# A nanobody against a DUF1858 domain

The surface covered by the starting nanobody combined a hydrophobic loop with neighbouring helices and several acidic side chains. It belongs to a DUF1858 domain-containing protein from a Syntrophomonadaceae bacterium, and the sequence used may be a single domain of that protein.

Target sequence: MTIITPGMSLLQIVELSPQSEEVFHQYDAEAGCCILCNNLFDSLEEVAKIYSLDLNQILAKLKGLDHTMEG

Starting nanobody: QVQLVESGGGLVQAGGSLRLSCAASGSITNIHTMGWYRQAPGKERELVAAINRGGRTKYADSVKGRFTISRDNAKNTVYLQMNSLKPEDTAVYYCNFYTFRPVGGYKRLFAYWGKGTPVTVSS

Modelled complex:
Amino acid sequence: MTIITPGMSLLQIVELSPQSEEVFHQYDAEAGCCILCNNLFDSLEEVAKIYSLDLNQILAKLKGLDHTMEG
Amino acid sequence: QVQLVESGGGLVQAGGSLRLSCAASGSITNIHTMGWYRQAPGKERELVAAINRGGRTKYADSVKGRFTISRDNAKNTVYLQMNSLKPEDTAVYYCNFYTFRPVGGYKRLFAYWGKGTPVTVSS
Repeated sequence: MTIITPGMSLLQIVELSPQSEEVFHQYDAEAGCCILCNNLFDSLEEVAKIYSLDLNQILAKLKGLDHTMEG
Repeated sequence: QVQLVESGGGLVQAGGSLRLSCAASGSITNIHTMGWYRQAPGKERELVAAINRGGRTKYADSVKGRFTISRDNAKNTVYLQMNSLKPEDTAVYYCNFYTFRPVGGYKRLFAYWGKGTPVTVSS
């Protein structure tokens, strides 16, 4: 089971789940910039604050990528 | 074809200072994040400091207040100023660069690593 938490950096998340790159790119328009490019070592929580993004929505999308049904 | 070349390492007494440099050779564009890692014998490689294109920095707790990372975007060069060095800072120091390149409509993360420069801090 892959665990993604708000305290993990974007780099950690991408290394754990490479498909997460696409999730972050979905938010680039809202942020007005390339989030991964500018915030690679920032935590997910910090990034959500910086760009006023919905942290829970992002977490849900990230956890859905790593979704391997355990039953 | 991109090579990262570190310089500035060596032997220094505790309390001393060193300035590391790392420059990219070859064609590399859109370097977004530059960093320094270190690896001491018998330990895992750890992040020391990182700096993004806009100048925001991150530091390991063990080096805050003593080390300063900076970058020169025109030269594709990253620097690490290491002050108040301690024997526990002894390690091989590696620079790295992160880029994002378009691949099929997506920006893909690529990392480039230097070969490392040894730093020894004697007591």

All structures and binding effects described here came from computational prediction, not from experiment. Residues are numbered sequentially along each chain, not by an antibody scheme.

At the outset, binder T33, Y37, L47, A50, K58 and Y98 surrounded the target's loop residue F41, while CDR3 also reached helical positions, including L11, E21, H25, L36 and C37. Each trial mutated the parent sequence, meaning the best design up to that point.

## The target loop and the adjoining helices

Trial 1 combined H32V in CDR1 with K58M in CDR2. H32 had rested on target C37, and K58 had lain against F41 while forming salt bridges with D42 and E46. The pair was predicted to benefit binding and was carried forward. V32 met target L40, and M58 kept F41 without the salt bridges. The pose shifted: binder Y37 gained a hydrogen bond to target E15, binder L47 left F41, and binder N52 gained F41 but lost its bond to the N38 backbone. The new seating may explain the gain, though neither mutation was isolated.

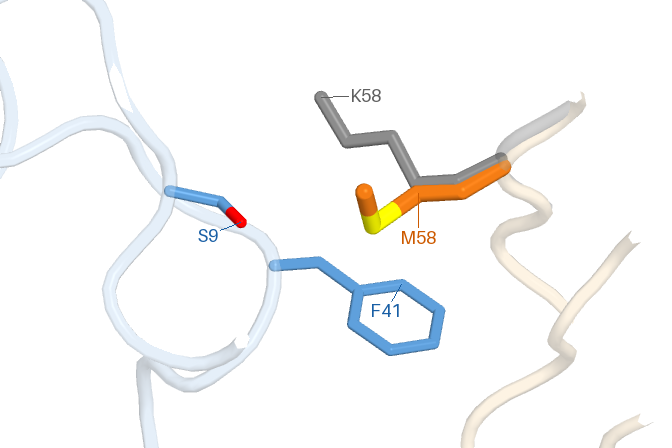
K58M beside target S9 and F41, with the old binder laid onto the new pose, the old side chain gray, the new one orange and target residues blue. Only one of the repeated predictions is pictured each time, with dashes for its possible hydrogen bonds; the discussion ignores those that don't recur across predictions.

Trial 2 made Y98H in CDR3, where tyrosine had contacted target L11 and hydrogen-bonded to E15. The computed effect on binding was unfavorable. Histidine kept only L11, probably because it was too short to reach the carboxylate.

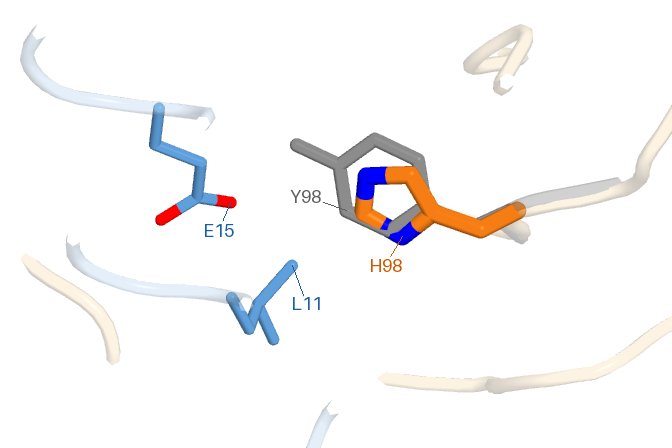
Y98H beside target L11 and E15.

Trial 3 made V32D, replacing a valine that had leaned on target L40. This variant was expected to surpass the parent sequence in binding, and it took its place. Aspartate only grazed target C37 and L40, so the contacts did not explain the gain.

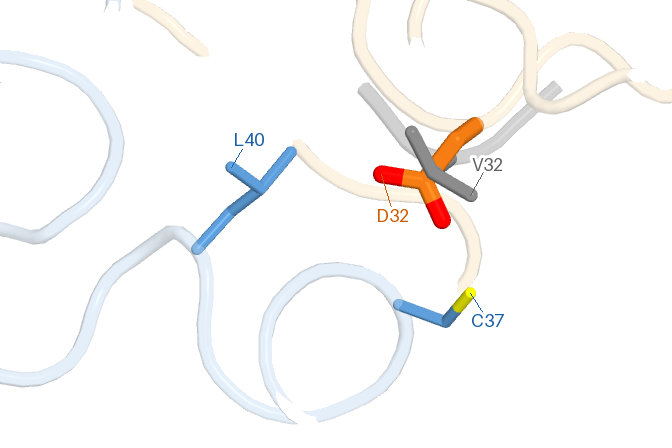
V32D beside target C37 and L40.

Trial 4 paired N52R in CDR2 with R108H in CDR3. N52 had touched target F41, and R108 had skimmed E21. The variant performed better in the model and became the parent sequence. R52 lay along target L40 and F41 and hydrogen-bonded to the C37 backbone, while H108 remained peripheral. Arginine's long aliphatic stem and polar tip plausibly suited this site, although its contribution was not tested separately.

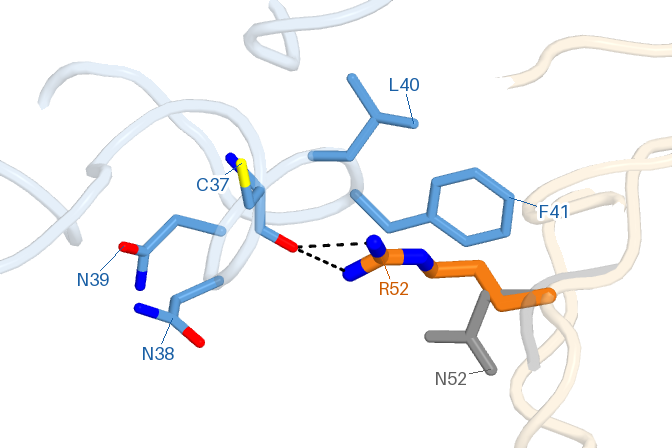
N52R beside target C37, N38, N39, L40 and F41.

Trial 5 introduced R52Q and Y98D, changing the arginine that spanned target C37, L40 and F41 and the tyrosine at L11 and E15. Together they were predicted to be strongly detrimental to binding. Q52 retained only F41, D98 scarcely reached L11, and binder M58 lost a contact with L11. Both hydrogen bonds disappeared, and an aspartate near target E15 may have added repulsion.

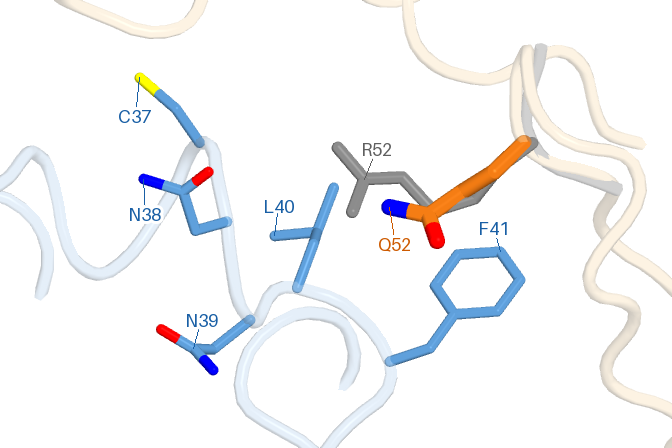
R52Q beside target C37, N38, N39, L40 and F41.

## The CDR3 contacts and the surroundings of target F41

Trial 6 combined I51M in CDR2 with L109Y in CDR3. I51 had hardly met target F41, whereas L109 had contacted L40 and bonded through its backbone to E21. The modelled effect on binding was very unfavorable. M51 stayed marginal, and Y109 kept the backbone bond but lay against target V14 and E21 instead of L40. Either the lost leucine packing or a disturbance beneath CDR2 could have been responsible.

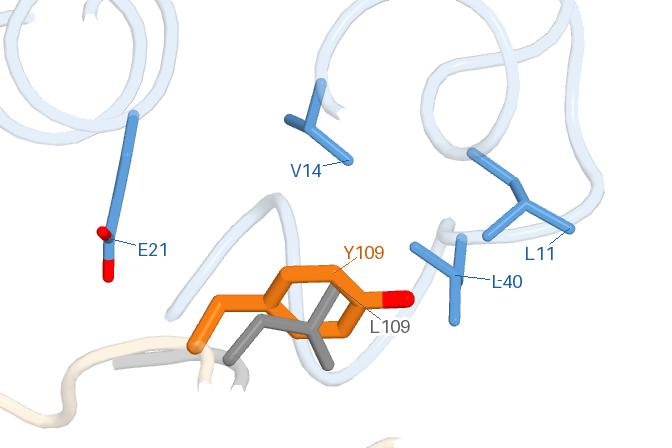
L109Y beside target L11, V14, E21 and L40.

Trial 7 made T33S in CDR1 and F100V in CDR3. Threonine had flanked target F41, and phenylalanine had covered L36 and C37. Binding was expected to fall far short of the parent sequence. S33 still met F41, but V100 found no consistent partner. Binder Y37 and Y98 lost their hydrogen bonds to target E15, although binder R45 gained a salt bridge there. The smaller side chains seemed to unsettle the wider interface.

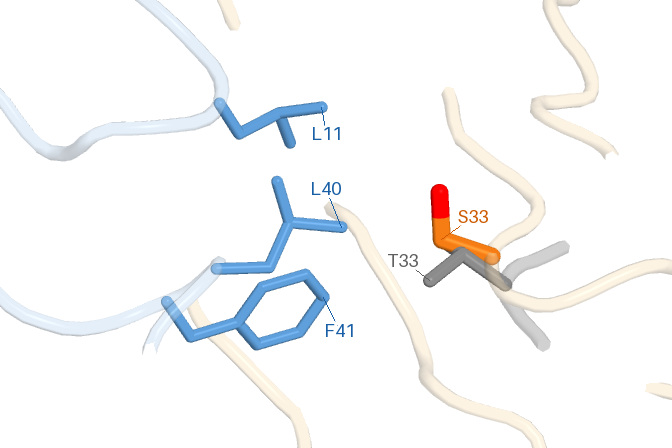
T33S beside target L11, L40 and F41.

Trial 8 paired R56N in CDR2 with Y106R in CDR3. R56 had lain against target F41, bonded to its backbone and formed a salt bridge with D42, while Y106 had rested on H25. Predicted binding was on a par with the parent sequence, which was retained. N56 nearly lost contact, while R106 kept H25 and added a salt bridge to target E22. Either the changes offset each other or neither mattered much.

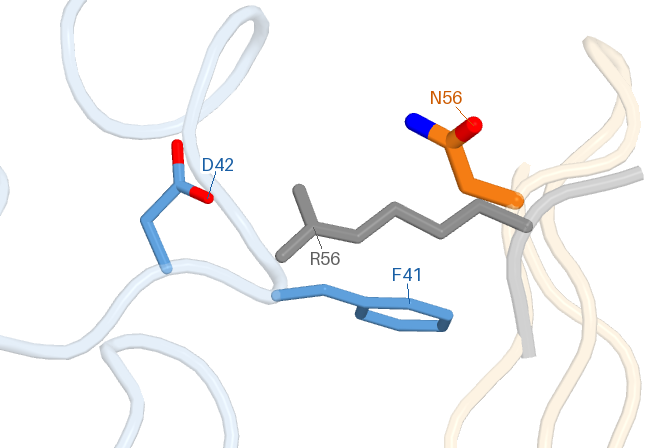
R56N beside target F41 and D42.

Trial 9 introduced R52V and T57F in CDR2. R52 had engaged target C37, L40 and F41, whereas T57 had only brushed F41. The pair was predicted to harm binding severely. No reliable pose emerged, so there were no new contacts to interpret.

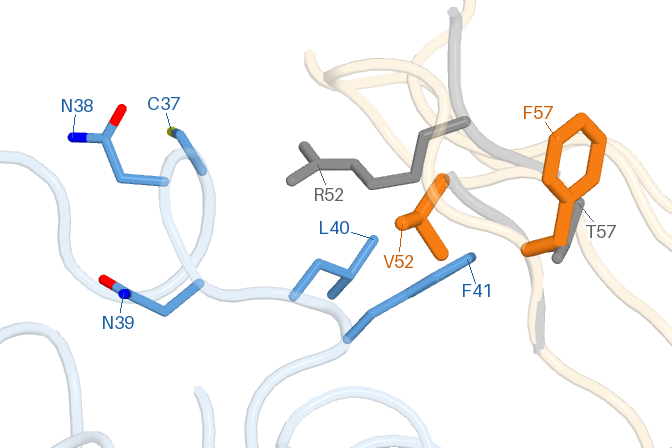
R52V and T57F laid onto the earlier design's pose, beside target C37, N38, N39, L40 and F41.

Trial 10 made F100Y and L109A, at the CDR3 residues that had covered target L36 and C37, and L40 and E21, respectively. The computed effect on binding was strongly unfavorable, and the nanobody could not be placed with confidence. A hydroxyl on a hydrophobic patch or a gap left by alanine might each have been costly.

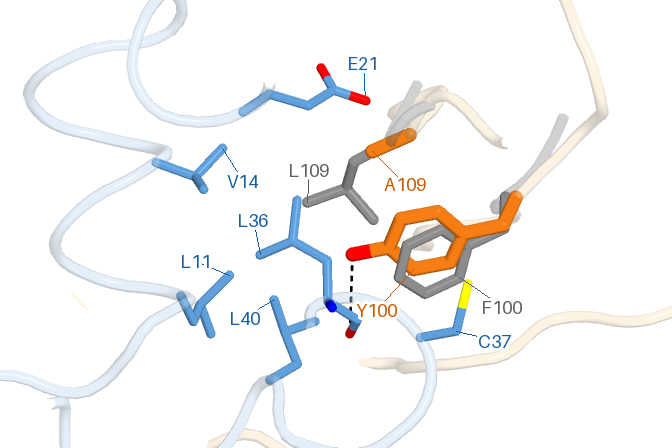
F100Y and L109A with target L11, V14, E21, L36, C37 and L40.

## CDR2 and its neighbours

Trial 11 tested R56M alone, at the arginine that had engaged target F41 and D42. The variant was expected to roughly equal the parent sequence in binding and was not adopted. Methionine stayed against F41 without the hydrogen bond or salt bridge, and binder M58 lost target L11. Taken with trial 8, this suggested that the polar contacts of R56 contributed little.

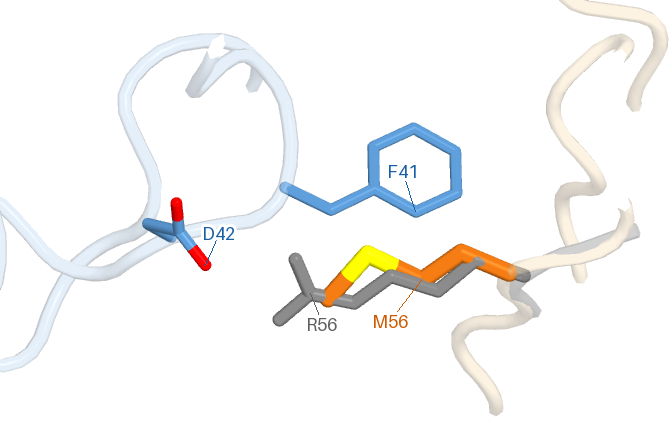
R56M beside target F41 and D42.

Trial 12 made I51W, at a residue with only glancing contact to target F41. This form performed far worse than the parent sequence in the prediction. Tryptophan was equally marginal at the interface, so contacts offered no explanation. This position usually faces the nanobody's core, where a bulky ring could have distorted CDR2.

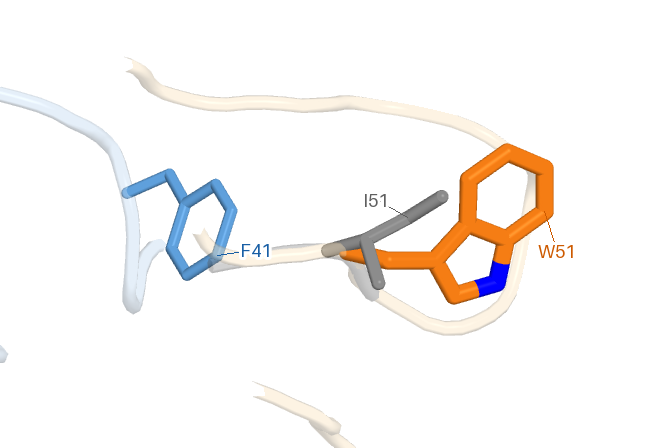
I51W beside target F41.

Trial 13 combined I51T, at the same residue, with Y98L, at the tyrosine that had engaged target L11 and E15. The pair was predicted to be detrimental to binding. T51 remained marginal, L98 only skimmed target L11 and L40, and binder M58 and L109 lost L11 and L40, respectively. Leucine cannot hydrogen-bond to E15 through its side chain, a likely cost in light of trial 2, though I51T may have contributed.

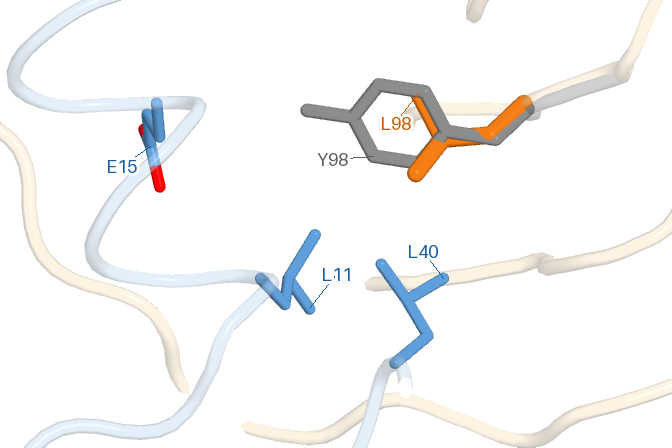
Y98L beside target L11, E15 and L40.

## Around target L40

Trial 14 paired D32A with L109I. D32 had grazed target L40, while L109 had rested on it and made a backbone bond to E21. The modelled effect on binding was very unfavorable, with no dependable pose. Isoleucine's branching near the backbone might have fitted poorly, but this could not be separated from the loss of aspartate.

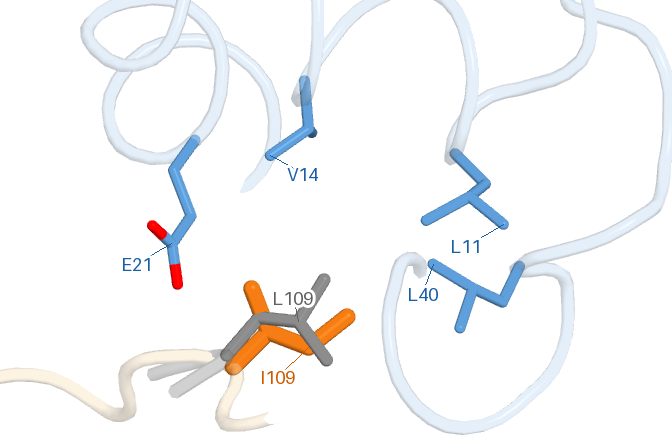
L109I with target L11, V14, E21 and L40.

Trial 15 introduced R52Y and Y98W, at the residues that had hydrogen-bonded to the target's C37 backbone and E15. Binding was expected to fall far below that of the parent sequence. In a shifted pose, Y52 spread over target N38, N39 and L40 and bonded to the F41 backbone, while W98 met L11, L40 and F41. Neither binder Y37 nor W98 engaged E15, and the new aromatic contacts apparently failed to replace what was lost.

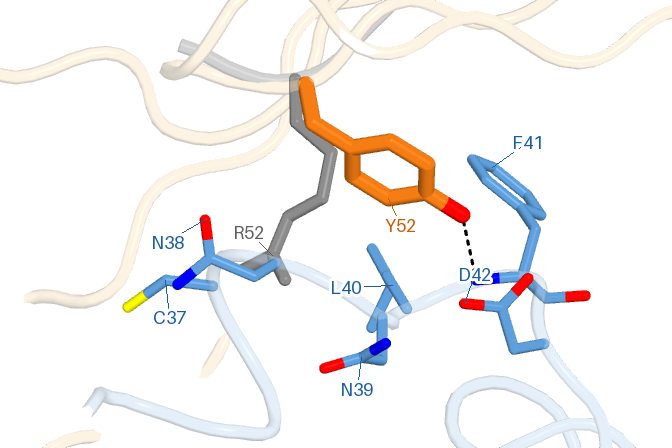
R52Y beside target C37, N38, N39, L40, F41 and D42, with the old binder laid onto the new pose.

Trial 16 made T33F and Y106L, whose original side chains had touched target F41 and H25, respectively. The variant performed far worse in the model. L106 kept H25, and F33 reached L11, L40 and F41. However, binder R52 lost L40, M58 lost L11, and R56 lost its hydrogen bond to F41, suggesting that the new ring crowded its neighbours.

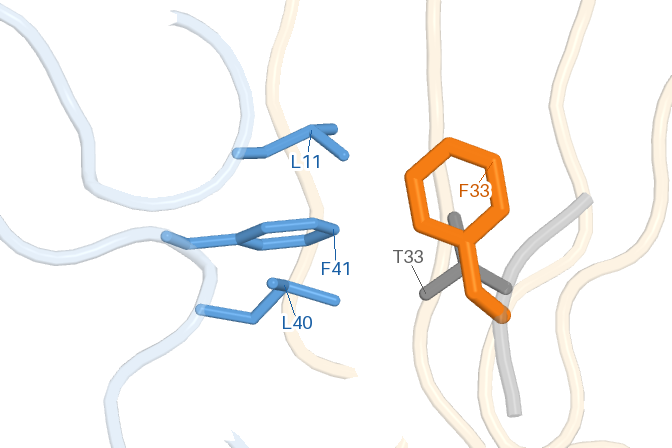
T33F beside target L11, L40 and F41.

Trial 17 restored two starting residues through D32H and R52N. D32 had skimmed target L40, and R52 had spanned C37, L40 and F41. The pair was predicted to weaken binding. H32 took over the bond to the C37 backbone and touched L40, but N52 kept only F41, and binder M58 and L109 lost L11 and L40, respectively. Supplying that bond from CDR1 apparently did not compensate.

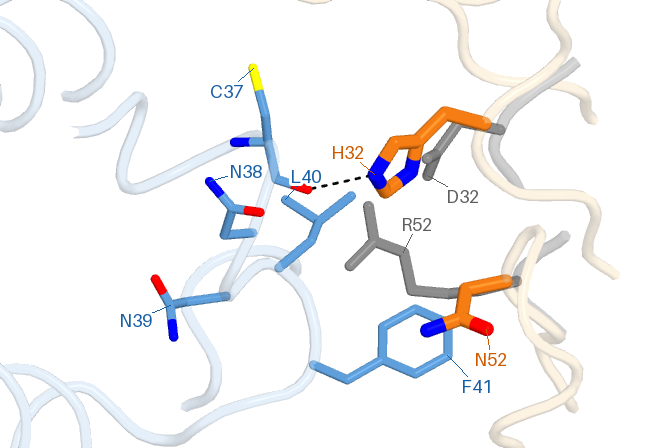
R52N and D32H beside target C37, N38, N39, L40 and F41.

## The whole interface

The best design was the one from trial 4, carrying H32D, N52R, K58M and R108H relative to the start. Its predicted binding was far better than the starting nanobody's, and its interface was modelled with confidence.

Final sequence: QVQLVESGGGLVQAGGSLRLSCAASGSITNIDTMGWYRQAPGKERELVAAIRRGGRTMYADSVKGRFTISRDNAKNTVYLQMNSLKPEDTAVYYCNFYTFRPVGGYKHLFAYWGKGTPVTVSS

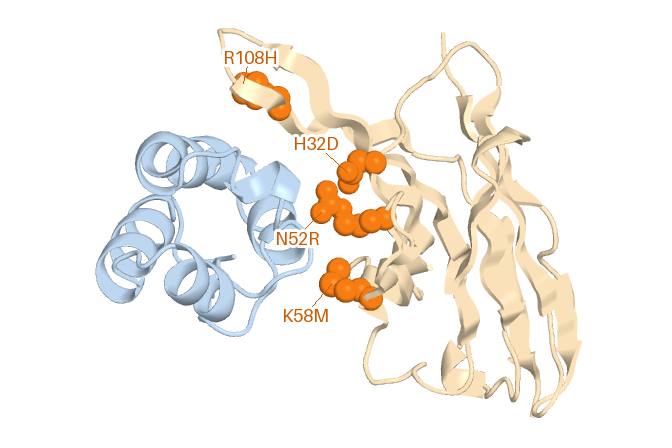
The final complex, with the target pale blue, the binder pale orange and side chains that differ from the start as orange spheres.

The predictions favored a binder that surrounded target L40 and F41 with nonpolar surface and placed hydrogen bonds beside them. Binder T33, A50 and M58 bordered F41, while R52 crossed both residues to reach the target's C37 backbone. Binder Y37 and Y98 supplied hydroxyls to target E15, and every variant lacking Y98 fared worse. Binder F100 offered an aromatic ring to target L36 and C37, and L109 an aliphatic side chain to L40, although these were changed only in pairs.

Binder position 56 tolerated losing its charge, and position 32 favored aspartate over valine for no evident structural reason. The predictions argued against tryptophan at 51 and, less directly, against a large ring at 33 or replacing R52, F100 or L109. They did not favor new contacts that came at the expense of this arrangement.